The target is a phage XkdN-like protein.

Target sequence: MNDIRAYFKENKKQKEHQFYAPTSSLCDENGEPLKWEFRRLTSREVEDIRENNTVEVQIPGKPGMFRNRVNVAGVNRDMICASVVNPNLLNAELQDSYGVKTPGDLLQEMVDSPGEYDELAAFVTKLNDYDIEKEIEVAKN

Starting nanobody, numbered sequentially along the chain: DVQLVESGGGLVQPGGSLRLSCAASESISSIPIMAWYRQGPGEQRELVAVIYGNGYTRYADSVKGRFTISRDNAKNMVYLLMSNLRPEDTAVYYCNRLNHSPWGQGTQVTVSS

The two are predicted to dock like this:
């Protein structure tokens, strides 16, 4: 039996940031891959990202009927960009060094190996306890 | 489709303030993530500020602490409050749904002594 005050915001435990090195192409002075710092996204933020990357498409053979289609690449990009705390992907000098002006473009330039990028996306998905494939299956129903 | 119209730009001296407005043609409560961008002369368009439905915000380092993005879903408005303006903030400012097109005409901000 719990006092309702135990549920108050000031008693809500916050999870620590996680560290992960997405690419071996960026290393410290000792040759170790640089770790990036990641925060966990809230459920509202993940839903906002998913909705921002979802379009309605007409169901084949059923004119006037629509279903949702999720742009998985966009969800992955936006979840990574929102989750990264350090380096700040909105830092102008960092963006300039790669010749880009958005955090999404910067991310793709910094982690330009497809394998490393996919592993980073999987890490961020797991960090946030999010299963994009299951969300796609739910939308189909 | 939601049409977005930027306004509130102008000529201002260094250290001055402006509030940019972004008026939506439809309810923005269904637009999950809104953003402000800017494009200086001869530059690519850059992301300046982002606001999520839960009120979480992100800022370019160059404007952090000086600019504030906000949204008023009841008025269908997104704002960018700019303070302590500098000559390097001179640009055309655009609002949009994060990572979406097309772009409006924007609103010109010029910071000059």
């Amino acid at each position: 039996m719990n006092d309702i005050r135990a549920y108050f915001k000031e008693n809500k435990k916050q999870k620590e940031h996680q560290f992960y090195a997405p690419t071996s192409s960026l290393c410290d002075e000792n040759g170790e891959p640089l770790k990036w710092e990641f925060r966990r996204l809230t459920s509202r933020e993940v839903e906002d990202i998913r909705e921002n990357n979802t379009v309605e498409v007409q169901i084949p053979g059923k004119p006037g009927m629509f279903r949702n289609r999720v742009n998985v690449a966009g969800v992955n990009r936006d979840m990574i960009c929102a989750s990264v705390v350090n380096p700040n992907l909105l830092n102008a000098e960092l963006q300039d060094s790669y010749g880009v002006k958005t955090p999404g473009d910067l991310l793709q330039e910094m982690v330009d190996s497809p394998g490393e990028y996919d592993e980073l996306a999987a890490f961020v998905t797991k960090l946030n306890d999010y299963d994009i494939e299951k969300e796609i299956e739910v939308a189909k129903n | 489709d939601v049409q977005l119209v930027e306004s509130g730009g102008g000529l201002v001296q260094p250290g001055g303030s402006l509030r940019l407005s972004c008026a939506a043609s439809e309810s923005i409560s269904s637009i999950p993530i809104m953003a402000w961008y800017r494009q200086g002369p001869g530059e690519q368009r850059e992301l300046v500020a982002v606001i999520y439905g839960n009120g979480y915000t992100r800022y370019a380092d160059s404007v952090k602490g000086r600019f504030t993005i906000s949204r008023d879903n009841a008025k269908n408005m997104v704002y960018l409050l700019m303070s302590n303006l500098r000559p390097e903030d001179t640009a055309v400012y655009y609002c949009n749904r994060l990572n979406h097109s097309p772009w409006g005409q924007g609103t010109q901000v010029t910071v000059s002594s």

All structures and changes in binding described here are predictions, not measurements.

## Y52->F and Y56->K

The starting nanobody is the first template, the design against which a mutant is judged. In its CDR2, Y52 rests against target I49, while Y56 lies against target R39 and E45 and hydrogen-bonds to R39. What affinity change is expected from Y52->F with Y56->K?

A large decrease. The mutant cannot be placed reliably on the target. Lysine may be a poor substitute for a ring beside the positive R39, though this pair does not separate the two swaps.

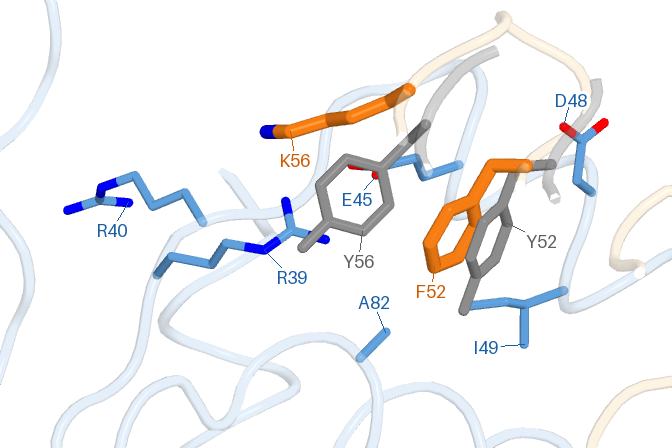
Y52->F and Y56->K near target R39, E45 and I49, with old side chains gray, new ones orange and target residues blue. The close-ups each come from a single predicted structure, whose polar contacts are dashed; the discussion ignores those that don't recur across predictions.

## Y52->F and G55->D

Y52->F again removes the hydroxyl from the ring touching target I49. Its companion, G55->D, adds an acid at a CDR2 position with no lasting target contact. What do these swaps do to predicted affinity?

They raise it, and this mutant becomes the template. F52 touches target E45 and D48 as well as I49, while D55 finds no steady partner. Binder R58 loses its hydrogen bond to the backbone of target A82. The ring may settle better against the helix without its hydroxyl, but an indirect contribution from D55 is also possible.

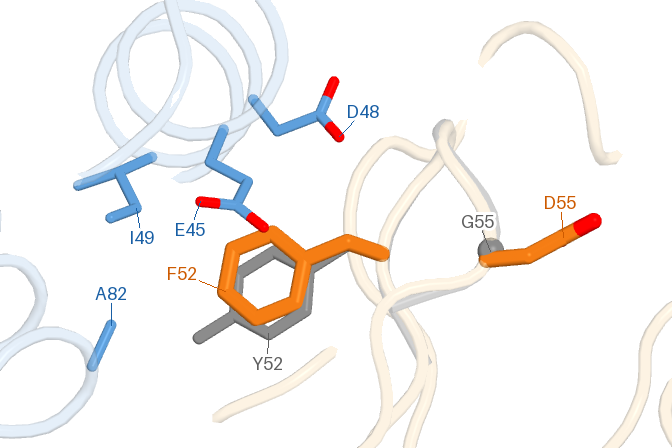
Y52->F and G55->D, with target E45, D48, I49 and A82.

## L98->R and H100->Y

Both CDR3 residues meet target N52, L98 through a backbone hydrogen bond and H100 by lying against it. In which direction do L98->R and H100->Y shift affinity?

Downward, with a steep drop predicted and no dependable model of the complex. Both new side chains are larger, so they might crowd the loop or alter its approach to N52.

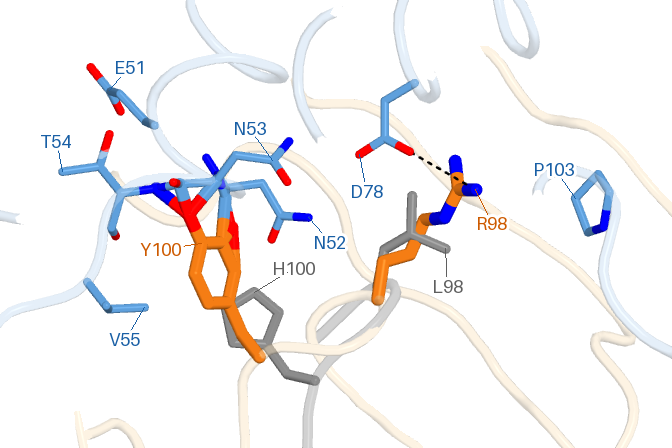
L98->R and H100->Y, with target E51, N52, T54 and D78.

## F52->L and N54->K

In the template, F52 covers target E45, D48 and I49. Nearby, binder N54 hydrogen-bonds to target T42 and E45 and touches R44 and E45. Suppose F52->L and N54->K were present: would this be a poorer binder?

Yes, a much poorer one in the model. L52 keeps E45 and I49 but misses D48, and K54 has no lasting contact. A new hydrogen bond from binder Y56 to the backbone of target A82 does not compensate. Leucine probably covers the helix less well, and lysine may be too long and too positive for a place beside target R44.

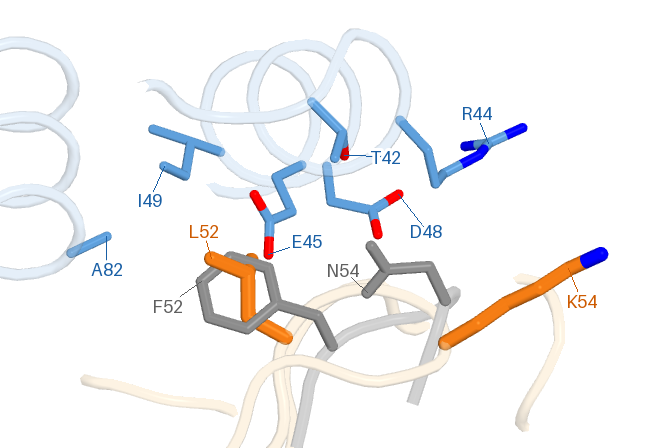
F52->L and N54->K, with target T42, R44, E45, D48 and I49.

## I33->N

I33, in CDR1, sits against target D48, I49 and N52. Is the binder improved by I33->N?

It appears not: predicted binding worsens sharply, and no clear binding position emerges. Despite the polar neighbors, this spot probably needs a hydrophobic side chain against I49, shaped to fit the helix surface.

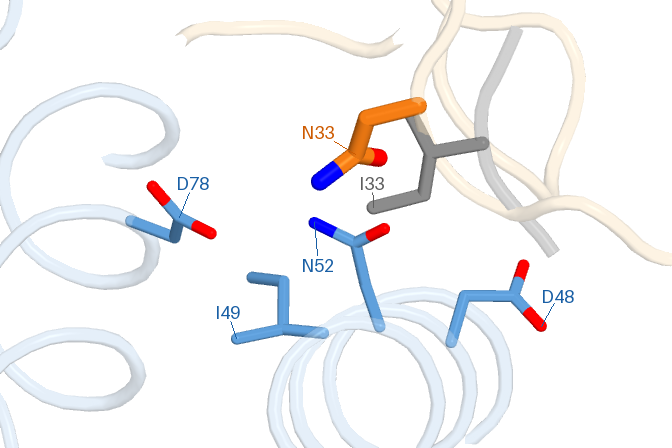
I33->N, with target D48, I49, N52 and D78.

## H100->P

H100, in CDR3, leans on target N52. Is binding diminished in the H100->P mutant?

Yes, it is predicted to be greatly diminished. P100 makes no steady contact, and in CDR2, F52 loses target D48 and Y56 loses target E45. Proline restricts the backbone and lacks histidine's reach, so it may both give up N52 and shift how the nanobody sits.

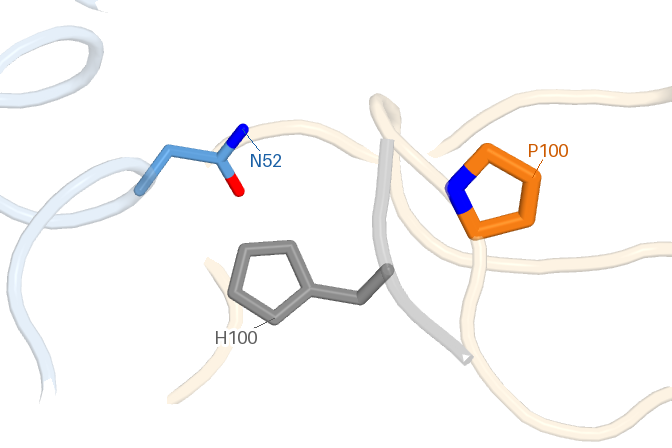
H100->P, with target N52.

## Y56->Q and R97->T

Binder Y56 hydrogen-bonds to target R39 and lies against R39 and E45. R97, in CDR3, touches target N52 and hydrogen-bonds to it and to the backbone of E51. What is the expected affinity change with Y56->Q and R97->T?

A large decrease, with the mutant's placement left uncertain. Glutamine can form hydrogen bonds but offers no aromatic face, and threonine is probably too short to replace arginine. Either loss could be responsible.

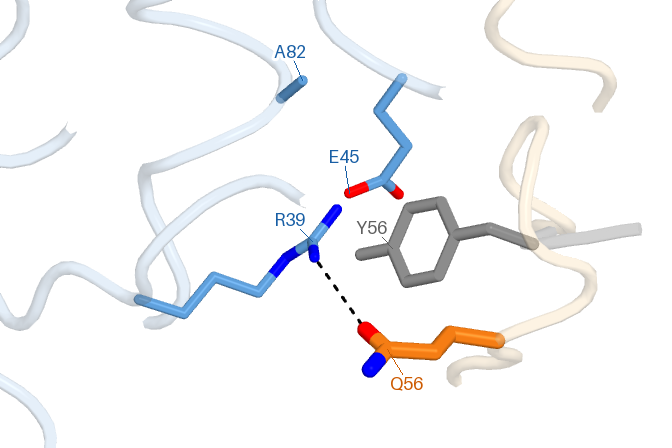
Y56->Q, with target R39, E45 and A82.

## P32->A and D55->S

P32, in CDR1, nestles against target D48, E51 and N52, whereas binder D55 has no regular partner. What do P32->A and D55->S do to predicted affinity?

They lower it greatly, and the model settles on no trustworthy complex. Alanine offers less surface and less rigidity than proline, which is a plausible cause. An effect of S55 on the shape of CDR2 cannot be excluded.

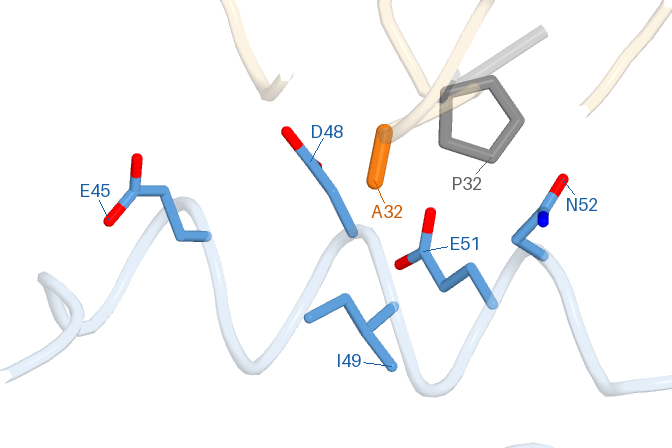
P32->A, with target D48, E51 and N52.

## L98->H

L98, in CDR3, hydrogen-bonds to target N52 through its backbone. Which way does L98->H move affinity?

Downward; affinity likely drops. H98 keeps the same backbone bond, so the contacts do not explain the decline. Leucine may help support the loop in a way that the more polar histidine does not.

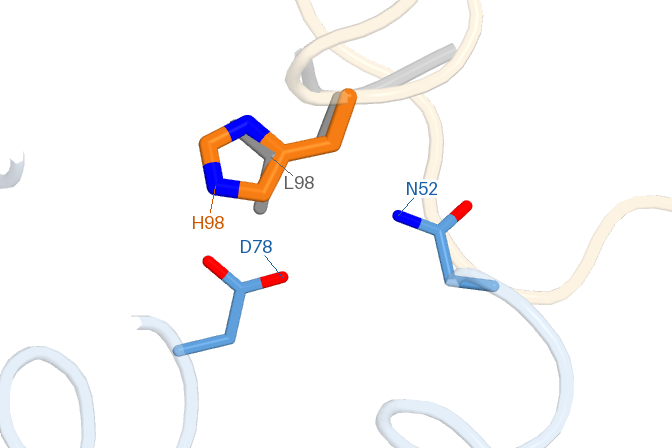
L98->H, with target N52 and D78.

## T57->I

T57 lies in CDR2 between Y56 and R58, without a steady target contact of its own. With T57->I, would the nanobody become a poorer binder?

No, it is predicted to be a better one, and this mutant becomes the template, carrying F52, D55 and I57. I57 also makes no lasting contact, but the interface shifts. Binder Q44 regains a hydrogen bond to the backbone of target G99, and binder R58 takes over from L47 in touching target L90. Binder N54 loses its hold on target E45.

The benefit therefore seems indirect. Isoleucine keeps threonine's branching near the backbone while adding hydrophobic bulk, which might adjust how the neighboring residues are presented.

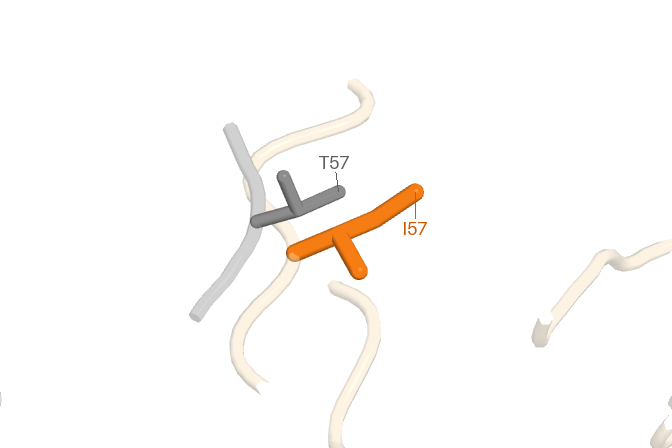
T57->I, with no target residue close enough to be drawn.

## F52->Y and R58->K

F52 rests on target E45, D48 and I49. R58, also in CDR2, now hydrogen-bonds to target N88 and touches L90. Do F52->Y and R58->K improve the binder?

It appears not; predicted binding worsens. Y52 trades its helix contacts for target A82, and K58 touches A82 and hydrogen-bonds to the backbones of target C81, A82 and V84. Binder L47 picks up target L90, and binder Y59 and D61 gain contacts with target N88.

Meanwhile, framework Q44 loses its bond to target G99, E46 leaves target K101, and L47 loses its backbone bond to K101. The nanobody seems to shift, and its new hydrogen bonds apparently do not repay what it gives up.

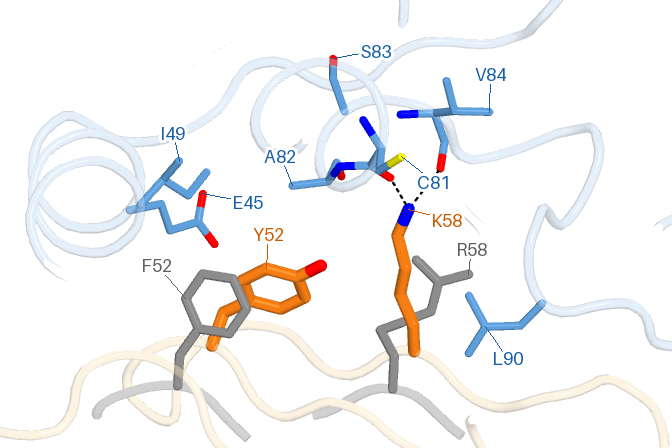
F52->Y and R58->K, with target E45, I49, C81, A82, V84 and L90.

## R58->K and R97->N

Binder R58 engages target N88 and L90, while R97 in CDR3 hydrogen-bonds to the backbone of target N52. Is binding diminished by R58->K with R97->N?

Yes, severely in the prediction, which yields no reliable placement. The previous mutant still docked with K58, casting suspicion on the short N97, although that comparison also differs at binder position 52.

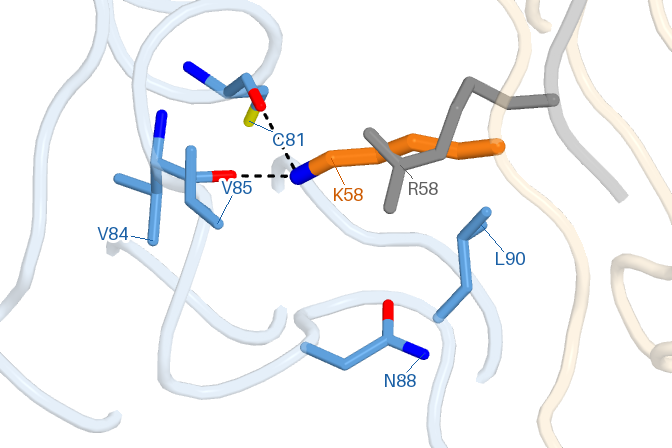
R58->K, with target C81, V84, N88 and L90.

## N54->D and Y56->W

In CDR2, N54 touches target R44, and Y56 lies against target R39 and E45, with a hydrogen bond to R39. How is affinity expected to change with N54->D and Y56->W?

It falls a long way, and the bound arrangement is unresolved. Aspartate might pair with R44, but it also brings negative charge near target E45 and D48. Tryptophan stays aromatic, yet it is bulkier and lacks tyrosine's hydroxyl. Either could upset the fit.

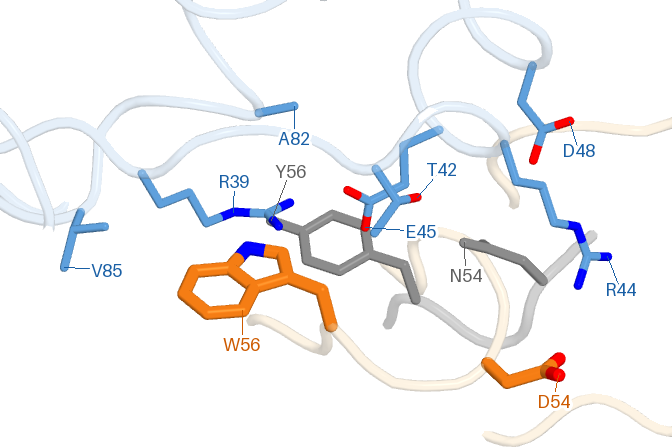
N54->D and Y56->W, with target R39, R44, E45 and D48.

## F52->D

The ring of binder F52 spans target E45, D48 and I49. What does F52->D do to affinity?

It lowers predicted affinity drastically, leaving no convincing binding position. Aspartate removes the hydrophobic cover from I49 and puts an acid beside the target's own acids, so lost packing and charge repulsion probably both contribute.

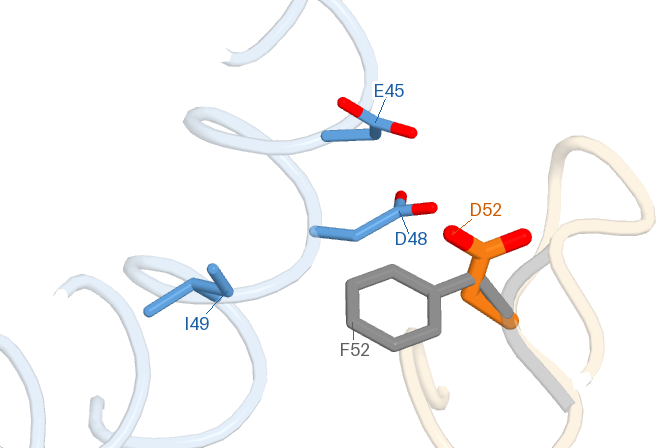
F52->D laid onto the template's pose, with target E45, D48 and I49.

## P32->D and R97->K

P32 in CDR1 touches target D48, E51 and N52, and R97 in CDR3 bonds to the backbone of that same N52. In which direction do P32->D and R97->K push affinity?

Far downward, by prediction, and the complex cannot be modelled with confidence. D32 would face the acidic D48 and E51 without proline's rigidity. K97 keeps the positive charge but lacks arginine's broad hydrogen-bonding group. Their separate costs are unknown.

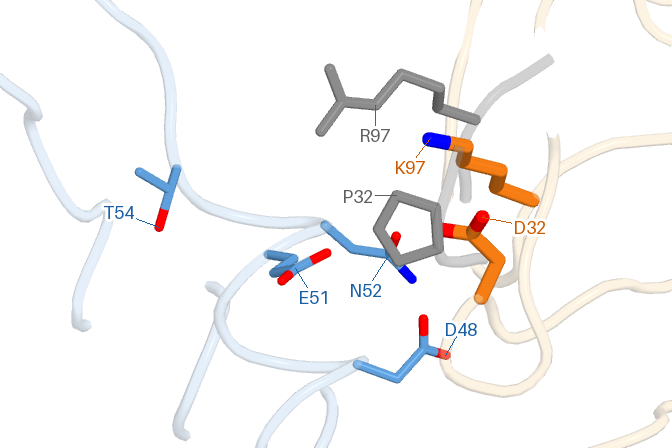
P32->D and R97->K, with target D48, E51, N52 and T54.

## F52->I

Binder F52 lies along target E45, D48 and I49, and F52->I puts a branched hydrophobic side chain in its place. Would that make a poorer binder?

Yes, a far poorer one is predicted, with no well-defined placement. Hydrophobicity alone seems insufficient here. Together with the aspartate and leucine mutants, this suggests that the helix favors the breadth and flatness of a ring.

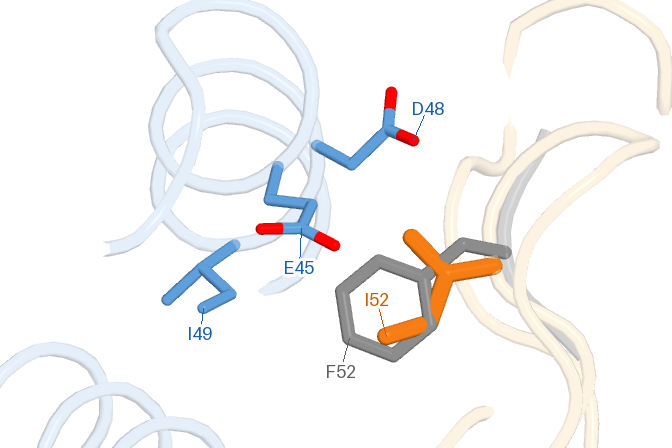
F52->I laid onto the template's pose, with target E45, D48 and I49.

## I33->L

I33, in CDR1, contacts target D48, I49 and N52. Is the binder improved by its isomer, in I33->L?

It appears not; modelled binding weakens. L33 keeps I49 and N52 but loses D48. Binder F52 also loses D48, and R97 loses its bond to the backbone of target N52. Leucine costs less than asparagine did against an earlier template, suggesting that hydrophobicity helps and isoleucine's particular shape completes the fit.

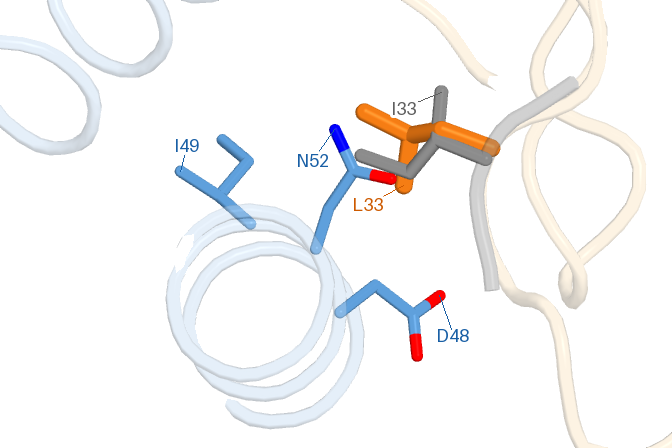
I33->L, with target D48, I49 and N52.

## N54->P and R58->F

In CDR2, N54 rests against target R44, while R58 hydrogen-bonds to target N88 and touches L90. Do N54->P and R58->F diminish binding?

Yes, the predicted loss is large. P54 only grazes R44, and F58 merely brushes target R39 and L90. Target D48 loses both its contact with binder F52 and its hydrogen bond to the backbone of binder G53. Proline may distort the turn, and phenylalanine cannot replace arginine's hydrogen bond.

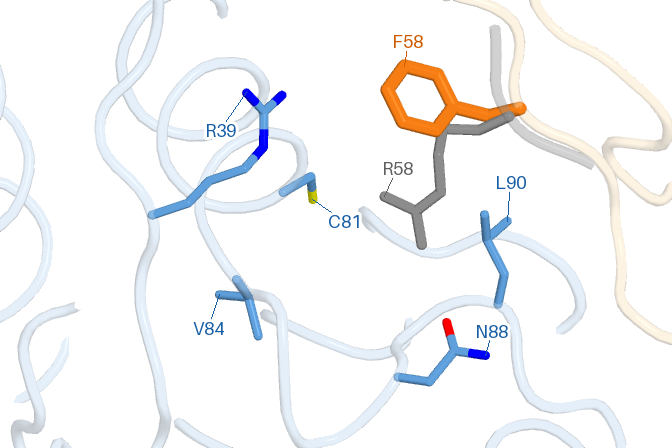
R58->F, with target R39, N88 and L90.

## What this target wants

The best design carries Y52->F, G55->D and T57->I. It is predicted to bind far better than the starting nanobody, with a confidently modelled interface.

Final sequence: DVQLVESGGGLVQPGGSLRLSCAASESISSIPIMAWYRQGPGEQRELVAVIFGNDYIRYADSVKGRFTISRDNAKNMVYLLMSNLRPEDTAVYYCNRLNHSPWGQGTQVTVSS

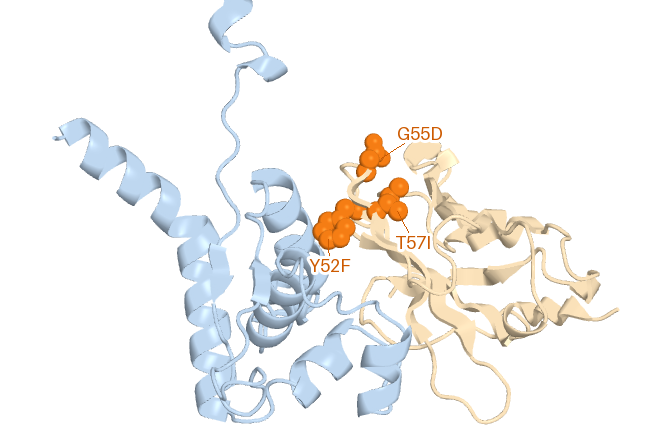
The final complex, with the target pale blue, the binder pale orange and the side chains that differ from the start as orange spheres.

The predictions favor a close fit along the target helix from R44 to N52. The clearest preferences are for a flat, nonpolar ring at binder F52 and a branched hydrophobic side chain at I33, both against target D48 and I49. Binder H100 and L98 are also best kept beside target N52.

Paired swaps give less certain support for a rigid P32, a small neutral N54, an aromatic, hydrogen-bonding Y56 at target R39, and long arginines at binder 58 and 97, reaching target N88 and N52 respectively. Away from direct contact, I57 helps the prediction, while D55 has support only in combination with F52.

Other modelled contacts were never swapped: binder G53 with target D48, N99 with target R77 and D78, D61 with target N88, L90 and N91, and framework Q44, E46 and L47 with the target loop from G99 to P103.

The predictions argue against acids facing the helix's acidic side, a polar residue at binder 33, proline at binder 100, and losing the ring at binder 52. Even isoleucine to leucine carries a predicted cost, so matching shape appears to matter alongside matching chemistry.